Biochemist: This site on the bacterial UPF0301 protein CL908_01355 mixes greasy side chains with acidic ones and exposed backbone. How does a minibinder cover the nonpolar surface while giving the polar groups partners in place of water?

The target sequence is: MSRSELCSSLLVAMPQLSDPNFRRAVVLLVHHDAESTFGLVLNRDVELSVRELCESLEFHWNGHPTAEVNWGGPVESNIGWLLFQDDLDTVLAEEVEDGQVSRLEGELCFAGSMDVLRQLAEHPPSDLRIFLGYAGWGSGQLESELAQGAWVVAPLSPEVVFDIPNDEMWDHVLRAMKIDPATLISTAGVH

The starting binder sequence is: SYFRRFKKIYRKLIEAFIRLIRALIEKEEDDDDEFDDEIDDIFDELEKLFRHSLDFELARILRAAANGDPEEWERDLEILERLLQ

Backbone model:
């Protein structure tokens, strides 16, 4: 029995991908099975500060005053998602119920719950990103897009998730894969 | 799978919100304390379900329900019913 090993991978959009939502996108795959696939776009912003978002929930945000919310994808723009690092299970002051936090790989944690956001807003770790919306694929759709060359699959790197600026991320991941971005731009018919 | 569980819990959450808003409308129209126990039970259910979701529209709807503004309730019911589609 084969499990999908695409979970916790990065998808890097190729010029063949015609959907403008994903032009030059870097997507973290969080969930992949036979019926559906779920990911977060890492390298796009929403014009909304984390402070504004937290205030709409009646939370005080104790982190960086200019922290921005990220656009995770076109689906369900009202739903929030959290990526953070937690090496020793010390980032959350209170225990949360099983299933509220998923450990994707290594120290990287994923959550989509009010309890987790409340605690992170009180004592935000340095490696925390907040997203609105997500990217979804139906049954067989991602496999079809991969077969058409629409995506390059890259390994998950916490450095990419937290340390690389959004406007540098696409190029950075391609170069880490030994793909020169200039060869894609100069030979593709999309420009 | 996580996503399948998420969708199942999210649907139950929306359905509980619909029941809440309908009960609040009926209490307001009938001025009947009989709905108080039902409303309390639904809030307890919502507390359990909402912990598993981070939905900013539902958070606003919950706040409006707690503030007792019936003009928002009909609009919010329409929003909730659309989310089930």
């Amino acid at each position: 029995m084969s499990r999908s090993e695409l979970c916790s991978s990065l998808l890097v959009a190729m010029p063949q991908l015609s959907d403008p939502n994903f032009r030059r996108a870097v997507v973290l795959l969080v969930h992949h099975d036979a019926e559906s696939t779920f990911g977060l776009v890492l390298n796009r912003d929403v014009e909304l500060s984390v402070r504004e978002l937290c205030e709409s929930l009646e939370f005080h945000w104790n982190g960086h005053p200019t922290a921005e919310v990220n656009w995770g994808g076109p689906v369900e723009s009202n739903i929030g998602w959290l990526l953070f690092q937690d090496d020793l299970d010390t980032v959350l002051a209170e225990e949360v119920e099983d299933g509220q936090v998923s450990r994707l790989e290594g120290e990287l944690c994923f959550a989509g719950s009010m309890d987790v956001l409340r605690q992170l807003a009180e004592h935000p770790p340095s490696d925390l990103r907040i997203f609105l919306g997500y990217a979804g694929w139906g049954s067989g759709q991602l496999e079809s897009e991969l077969a058409q060359g629409a995506w390059v699959v890259a390994p998950l790197s916490p450095e990419v998730v937290f340390d690389i600026p959004n406007d540098e991320m696409w190029d950075h991941v391609l170069r880490a894969m030994k793909i020169d971005p200039a060869t894609l731009i100069s030979t593709a018919g999309v420009h | 799978s996580y996503f399948r569980r998420f969708k199942k819990i999210y649907r139950k959450l929306i359905e509980a919100f619909i029941r809440l808003i309908r009960a609040l409308i009926e209490k307001e129209e009938d001025d009947d304390d009989e709905f108080d126990d039902e409303i309390d039970d639904i809030f307890d259910e919502l507390e359990k379900l909402f912990r598993h979701s981070l939905d900013f529209e539902l958070a606003r709807i919950l706040r409006a329900a707690a503030n007792g503004d019936p003009e928002e309730w009909e609009r919010d019911l329409e929003i909730l019913e659309r989310l089930l589609q």

Structural biologist: It starts by laying aromatic residues from helix 1 against the target, while the loop between helices 2 and 3 hydrogen-bonds to target backbone. All structures and binding effects here are computed predictions, not laboratory measurements.

Biochemist: Let's compare each design with the best so far, the parent sequence. In which direction does the binder mutation R51Y shift affinity?

Structural biologist: Neither; predicted affinity is about unchanged. Arg51, on helix 2, forms a salt bridge with target Asp115. Tyrosine gives that up but rests against target Met114 and Asp115, with backbone hydrogen bonds to both, which may compensate. The parent sequence stays.

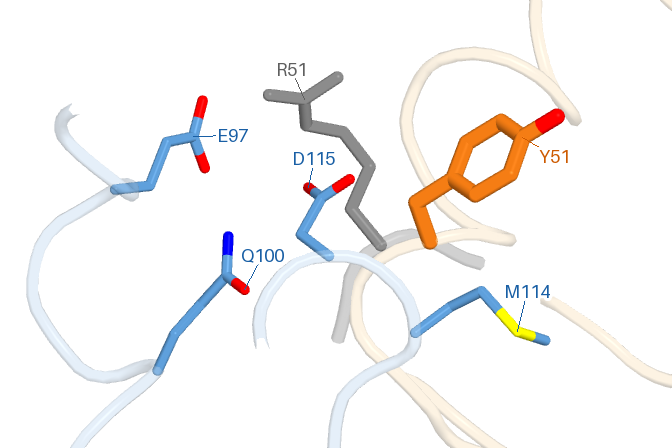
R51Y near target Glu97, Gln100, Met114 and Asp115, with the old side chain gray, the new one orange and target residues blue. Dashes in these pictures mark polar contacts in a single prediction; the description keeps to bonds found in a majority of the models.

Biochemist: Does R5Q tend to improve or spoil binding?

Structural biologist: It seems to do neither in the predictions. Arg5, on helix 1, only grazes target Gly99, and glutamine finds no lasting contact, so little appears to be at stake.

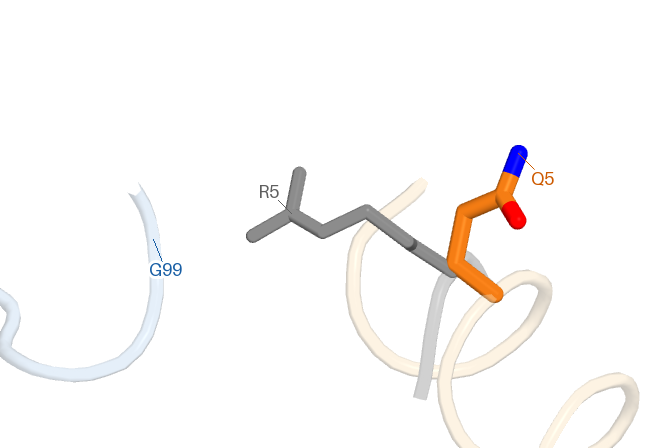
R5Q beside target Gly99.

Biochemist: Does R4K leave binding better or worse?

Structural biologist: Neither; modelled binding looks about equal. Arg4 on helix 1 pairs with target Asp33, whereas lysine merely brushes target Glu35. That salt bridge seems dispensable, perhaps because water competes well for these charges.

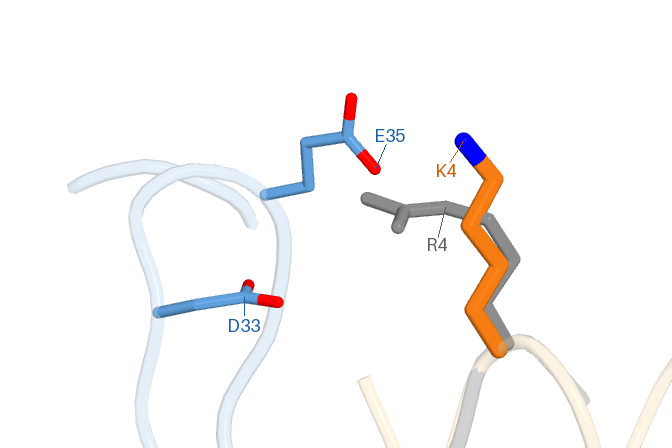
R4K with target Asp33 and Glu35.

Biochemist: Which way does R51F move affinity?

Structural biologist: Neither way appreciably, by prediction. The salt bridge to target Asp115 goes, while phenylalanine contacts target Met114 and bonds to it backbone to backbone. As with tyrosine, binder His52 also reaches target Gln100. Position 51 apparently needs no charge.

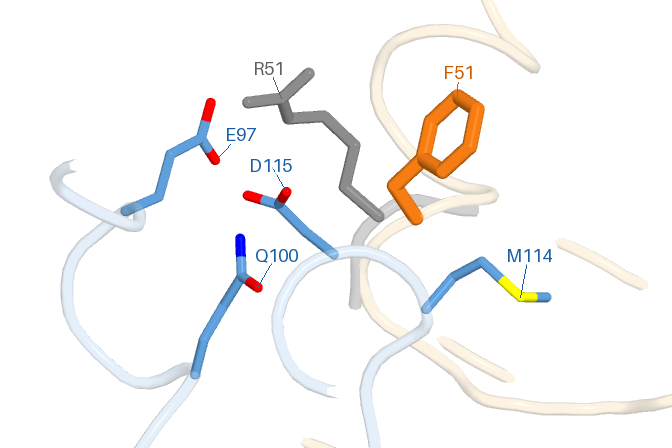
R51F with target Glu97, Gln100, Met114 and Asp115.

Biochemist: Is S1F likely to improve binding or spoil it?

Structural biologist: It is predicted to spoil it. The binder's N-terminal serine lightly touches target His31 and Asp33, and phenylalanine settles against that histidine. The contacts don't explain the loss.

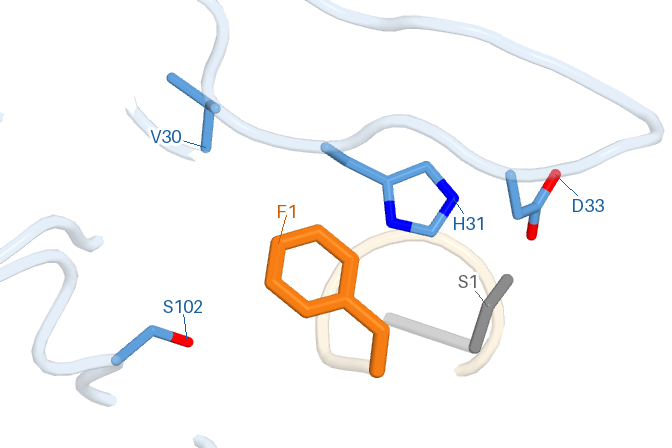
S1F with target Val30, His31, Asp33 and Ser102.

Biochemist: Tell me whether D55W binds better or worse than the parent sequence.

Structural biologist: Far worse, in the prediction. Asp55, in the binder's loop between helices 2 and 3, lies against target Asn78 and hydrogen-bonds to it. With tryptophan, no reliable bound arrangement emerges. The bulky indole may not fit where the chains run so close.

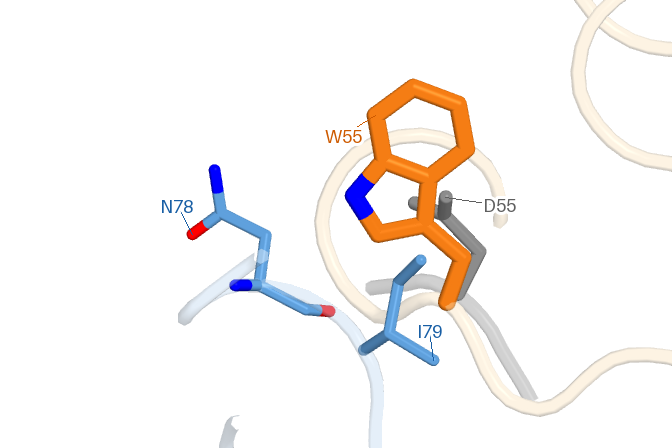
D55W with target Asn78 and Ile79.

Biochemist: Predict the direction for F6L.

Structural biologist: Downward; affinity is expected to drop. Phe6 on helix 1 spans target Ile79 and Trp81, but leucine reaches only the tryptophan. Binder Tyr10 also loses its hydrogen bond to target Asn78. A broad ring probably covers this nonpolar patch more fully.

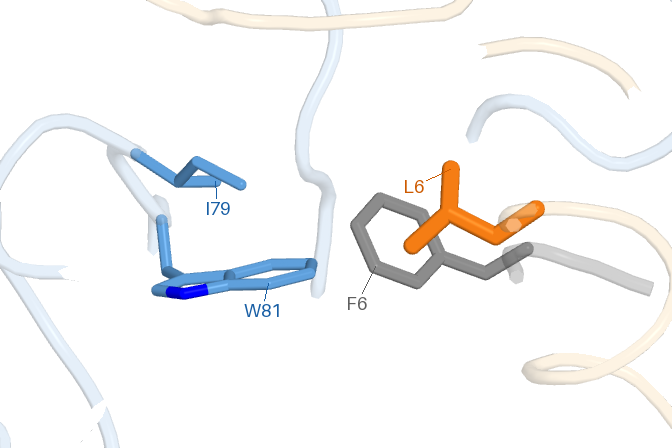
F6L with target Ile79 and Trp81.

Biochemist: Does E57R help or harm binding?

Structural biologist: It is predicted to help, and this design becomes the parent sequence. Glu57 on helix 3 hardly meets target Asn78, while arginine lies against it. Binder Arg51 gains backbone hydrogen bonds with target Gln100 and Ser113, although binder Tyr10 and Asp55 lose their hydrogen bonds to target Asn78. Longer reach and a positive charge plausibly suit this acidic target.

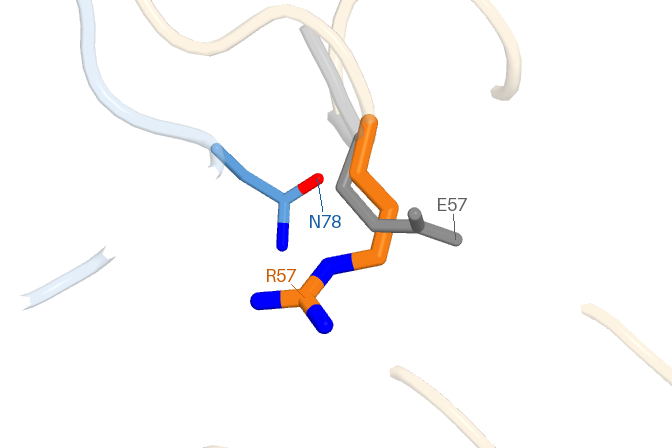
E57R beside target Asn78.

Biochemist: Is binding better or worse with F3Y?

Structural biologist: Worse, as modelled. In the parent sequence, Phe3 on helix 1 leans on target Tyr134. Tyrosine hydrogen-bonds to that residue instead and contacts target His31 and Phe38, while binder Arg51 loses its backbone bond with target Gln100. The new bond may not repay the cost of stripping water from the hydroxyl.

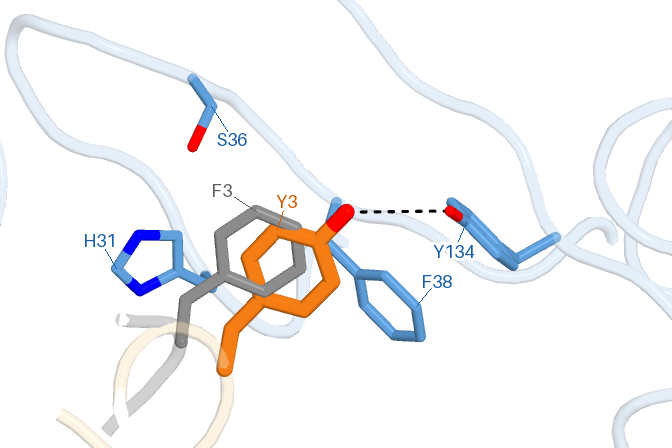
F3Y with target His31, Ser36, Phe38 and Tyr134, the old binder laid onto the new pose.

Biochemist: Where does F6M send affinity?

Structural biologist: Downward, by prediction. Like leucine, methionine keeps contact with target Trp81 and loses target Ile79. Binder Asp55 also slips off target Asn78. Both replacements are hydrophobic, so the ring's shape seems to matter beyond its greasiness.

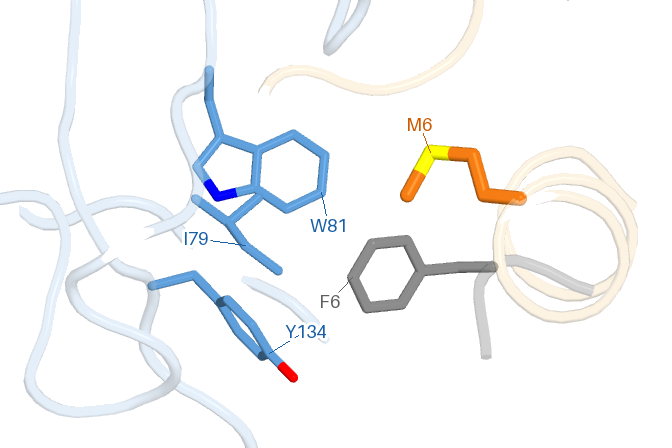
F6M with target Ile79, Trp81 and Tyr134.

Biochemist: Does R57Y tend to improve or spoil binding?

Structural biologist: It is expected to spoil it badly. Arginine lies along target Asn78, whereas the tyrosine design cannot be placed on the target with confidence. A rigid, neutral ring may fit poorly where flexible glutamate and arginine are both accommodated.

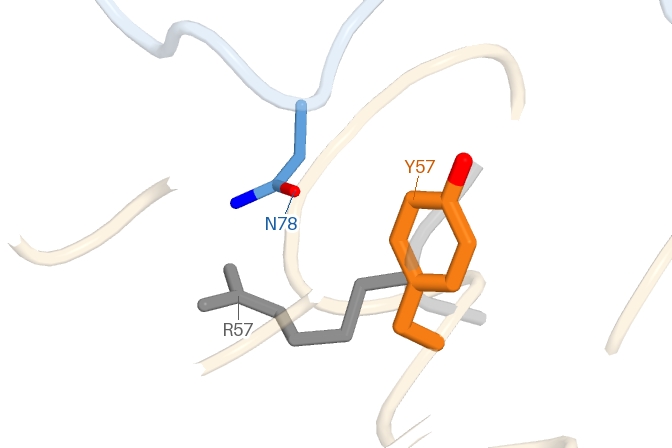
R57Y beside target Asn78, the variant laid onto the earlier design's pose.

Biochemist: Does Y10F come out better or worse?

Structural biologist: Neither; computed binding is about equal. Tyr10 on helix 1 touches target Ile79, and phenylalanine holds no steady contact. The hydrogen bond to target Asn78 is already absent in the parent sequence, which may be why removing the hydroxyl costs little. Tyrosine stays.

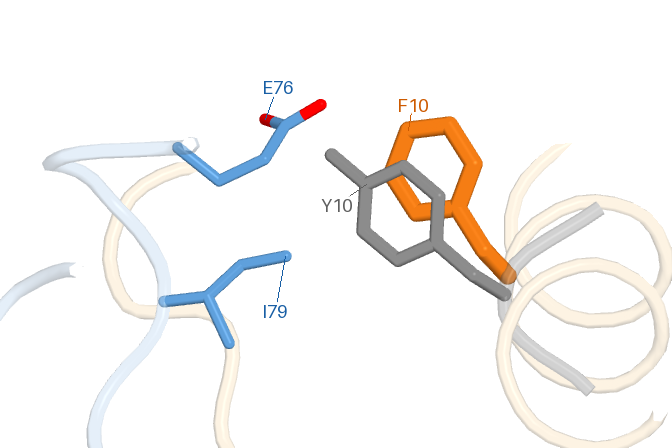
Y10F with target Glu76 and Ile79.

Biochemist: In which direction does F56L shift affinity?

Structural biologist: Upward; predicted affinity rises, and F56L joins E57R in the parent sequence. Phe56 on helix 3 sits among target Leu53, Leu57, Leu117 and Leu132. Leucine keeps all but Leu117, along with the backbone hydrogen bond to target Asn78. Binder Arg57 now forms a salt bridge with target Glu76, and binder Tyr2 bonds to the backbone of target Gly112. Binder Arg51 trades backbone bonds with target Gln100 and Ser113 for one with Met114. The smaller hydrophobe may let its neighbours seat more favorably.

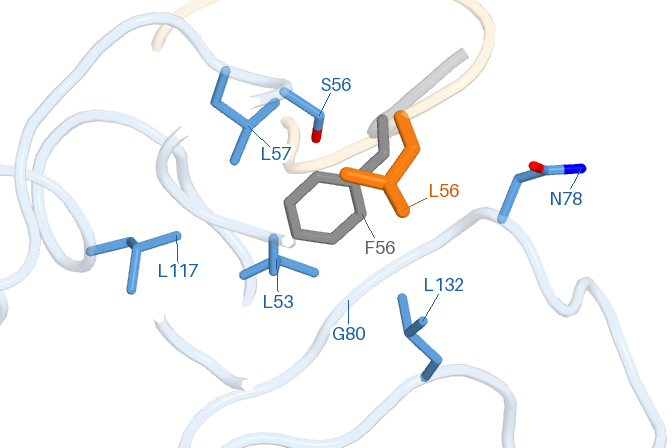
F56L with target Leu53, Leu57, Asn78, Leu117 and Leu132.

Biochemist: Would D55S improve binding or spoil it?

Structural biologist: Spoil it, the predictions suggest. Binder Asp55 now rests on target Ile79, while serine only skims target Asn78, Ile79 and Met114. The salt bridge from binder Arg57 to target Glu76 also disappears. With both serine and tryptophan faring worse, aspartate may have the size and charge to organize this loop.

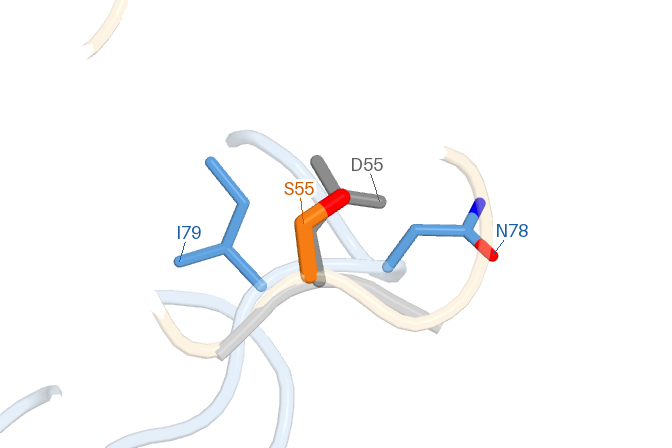
D55S with target Asn78 and Ile79.

Biochemist: Is L56N better or worse than the parent sequence?

Structural biologist: Predicted binding is far worse. Asparagine preserves the backbone bond to target Asn78 and contact with target Leu53, but loses target Leu57 and Leu132. It is close to leucine in size, so polarity is the likely problem: these leucine side chains offer an amide no hydrogen-bond partners.

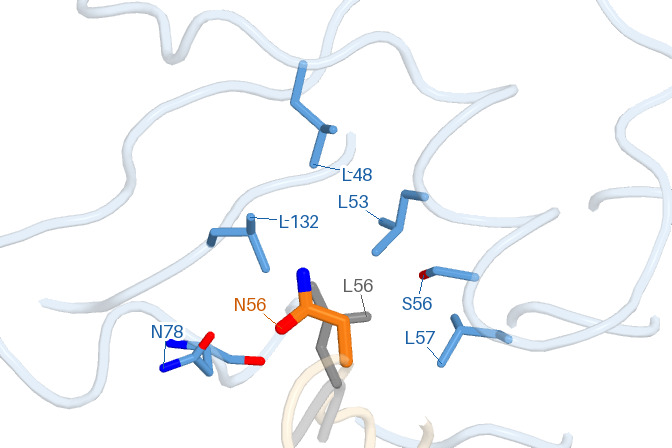
L56N with target Leu53, Leu57, Asn78 and Leu132.

Biochemist: Which way does R51K shift affinity?

Structural biologist: Neither; it is expected to stay about level, so arginine remains. Lysine keeps the backbone bonds to target Met114 and Asp115 and adds a salt bridge to target Glu97, while binder Arg63 loses its own to target Glu58. Since tyrosine and phenylalanine are tolerated too, position 51 probably contributes mainly through its backbone.

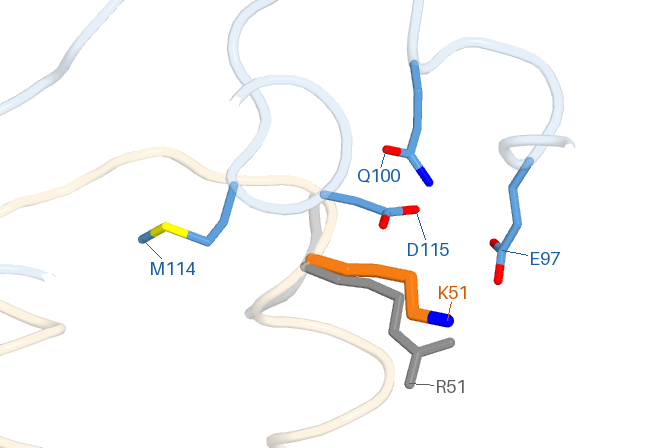
R51K with target Glu97, Gln100, Met114 and Asp115.

Biochemist: Which design is best overall?

Structural biologist: E57R+F56L, which is predicted to bind far better than the start, with a confidently modelled interface.

Its sequence is: SYFRRFKKIYRKLIEAFIRLIRALIEKEEDDDDEFDDEIDDIFDELEKLFRHSLDLRLARILRAAANGDPEEWERDLEILERLLQ

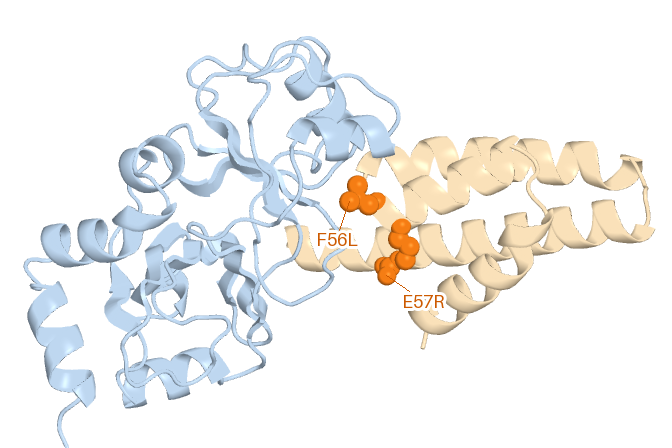
The whole final complex, with the target pale blue, the binder pale orange and the side chains changed by E57R+F56L as orange spheres.

Biochemist: So what does this target want from a binder?

Structural biologist: The predictions favor backbone pairing flanked by well-fitted hydrophobes. Binder residues 51, 53, 54 and 56 hydrogen-bond to target backbone, and binder Leu54, never varied here, nestles among target Leu82, Met114 and Leu117. Alongside, they favor aspartate at binder position 55, leucine at 56 for the target's leucine cluster, and arginine at 57 for target Asn78 and Glu76. On helix 1, they favor phenylalanine at 3, by target Tyr134, and at 6, across target Ile79 and Trp81.

Binder positions 4, 5, 10 and 51 tolerate the replacements tried. The predictions argue against phenylalanine at 1, a hydroxyl on the ring at 3, leucine or methionine at 6 and serine at 55, and most strongly against tryptophan at 55, a polar amide at 56 and tyrosine at 57.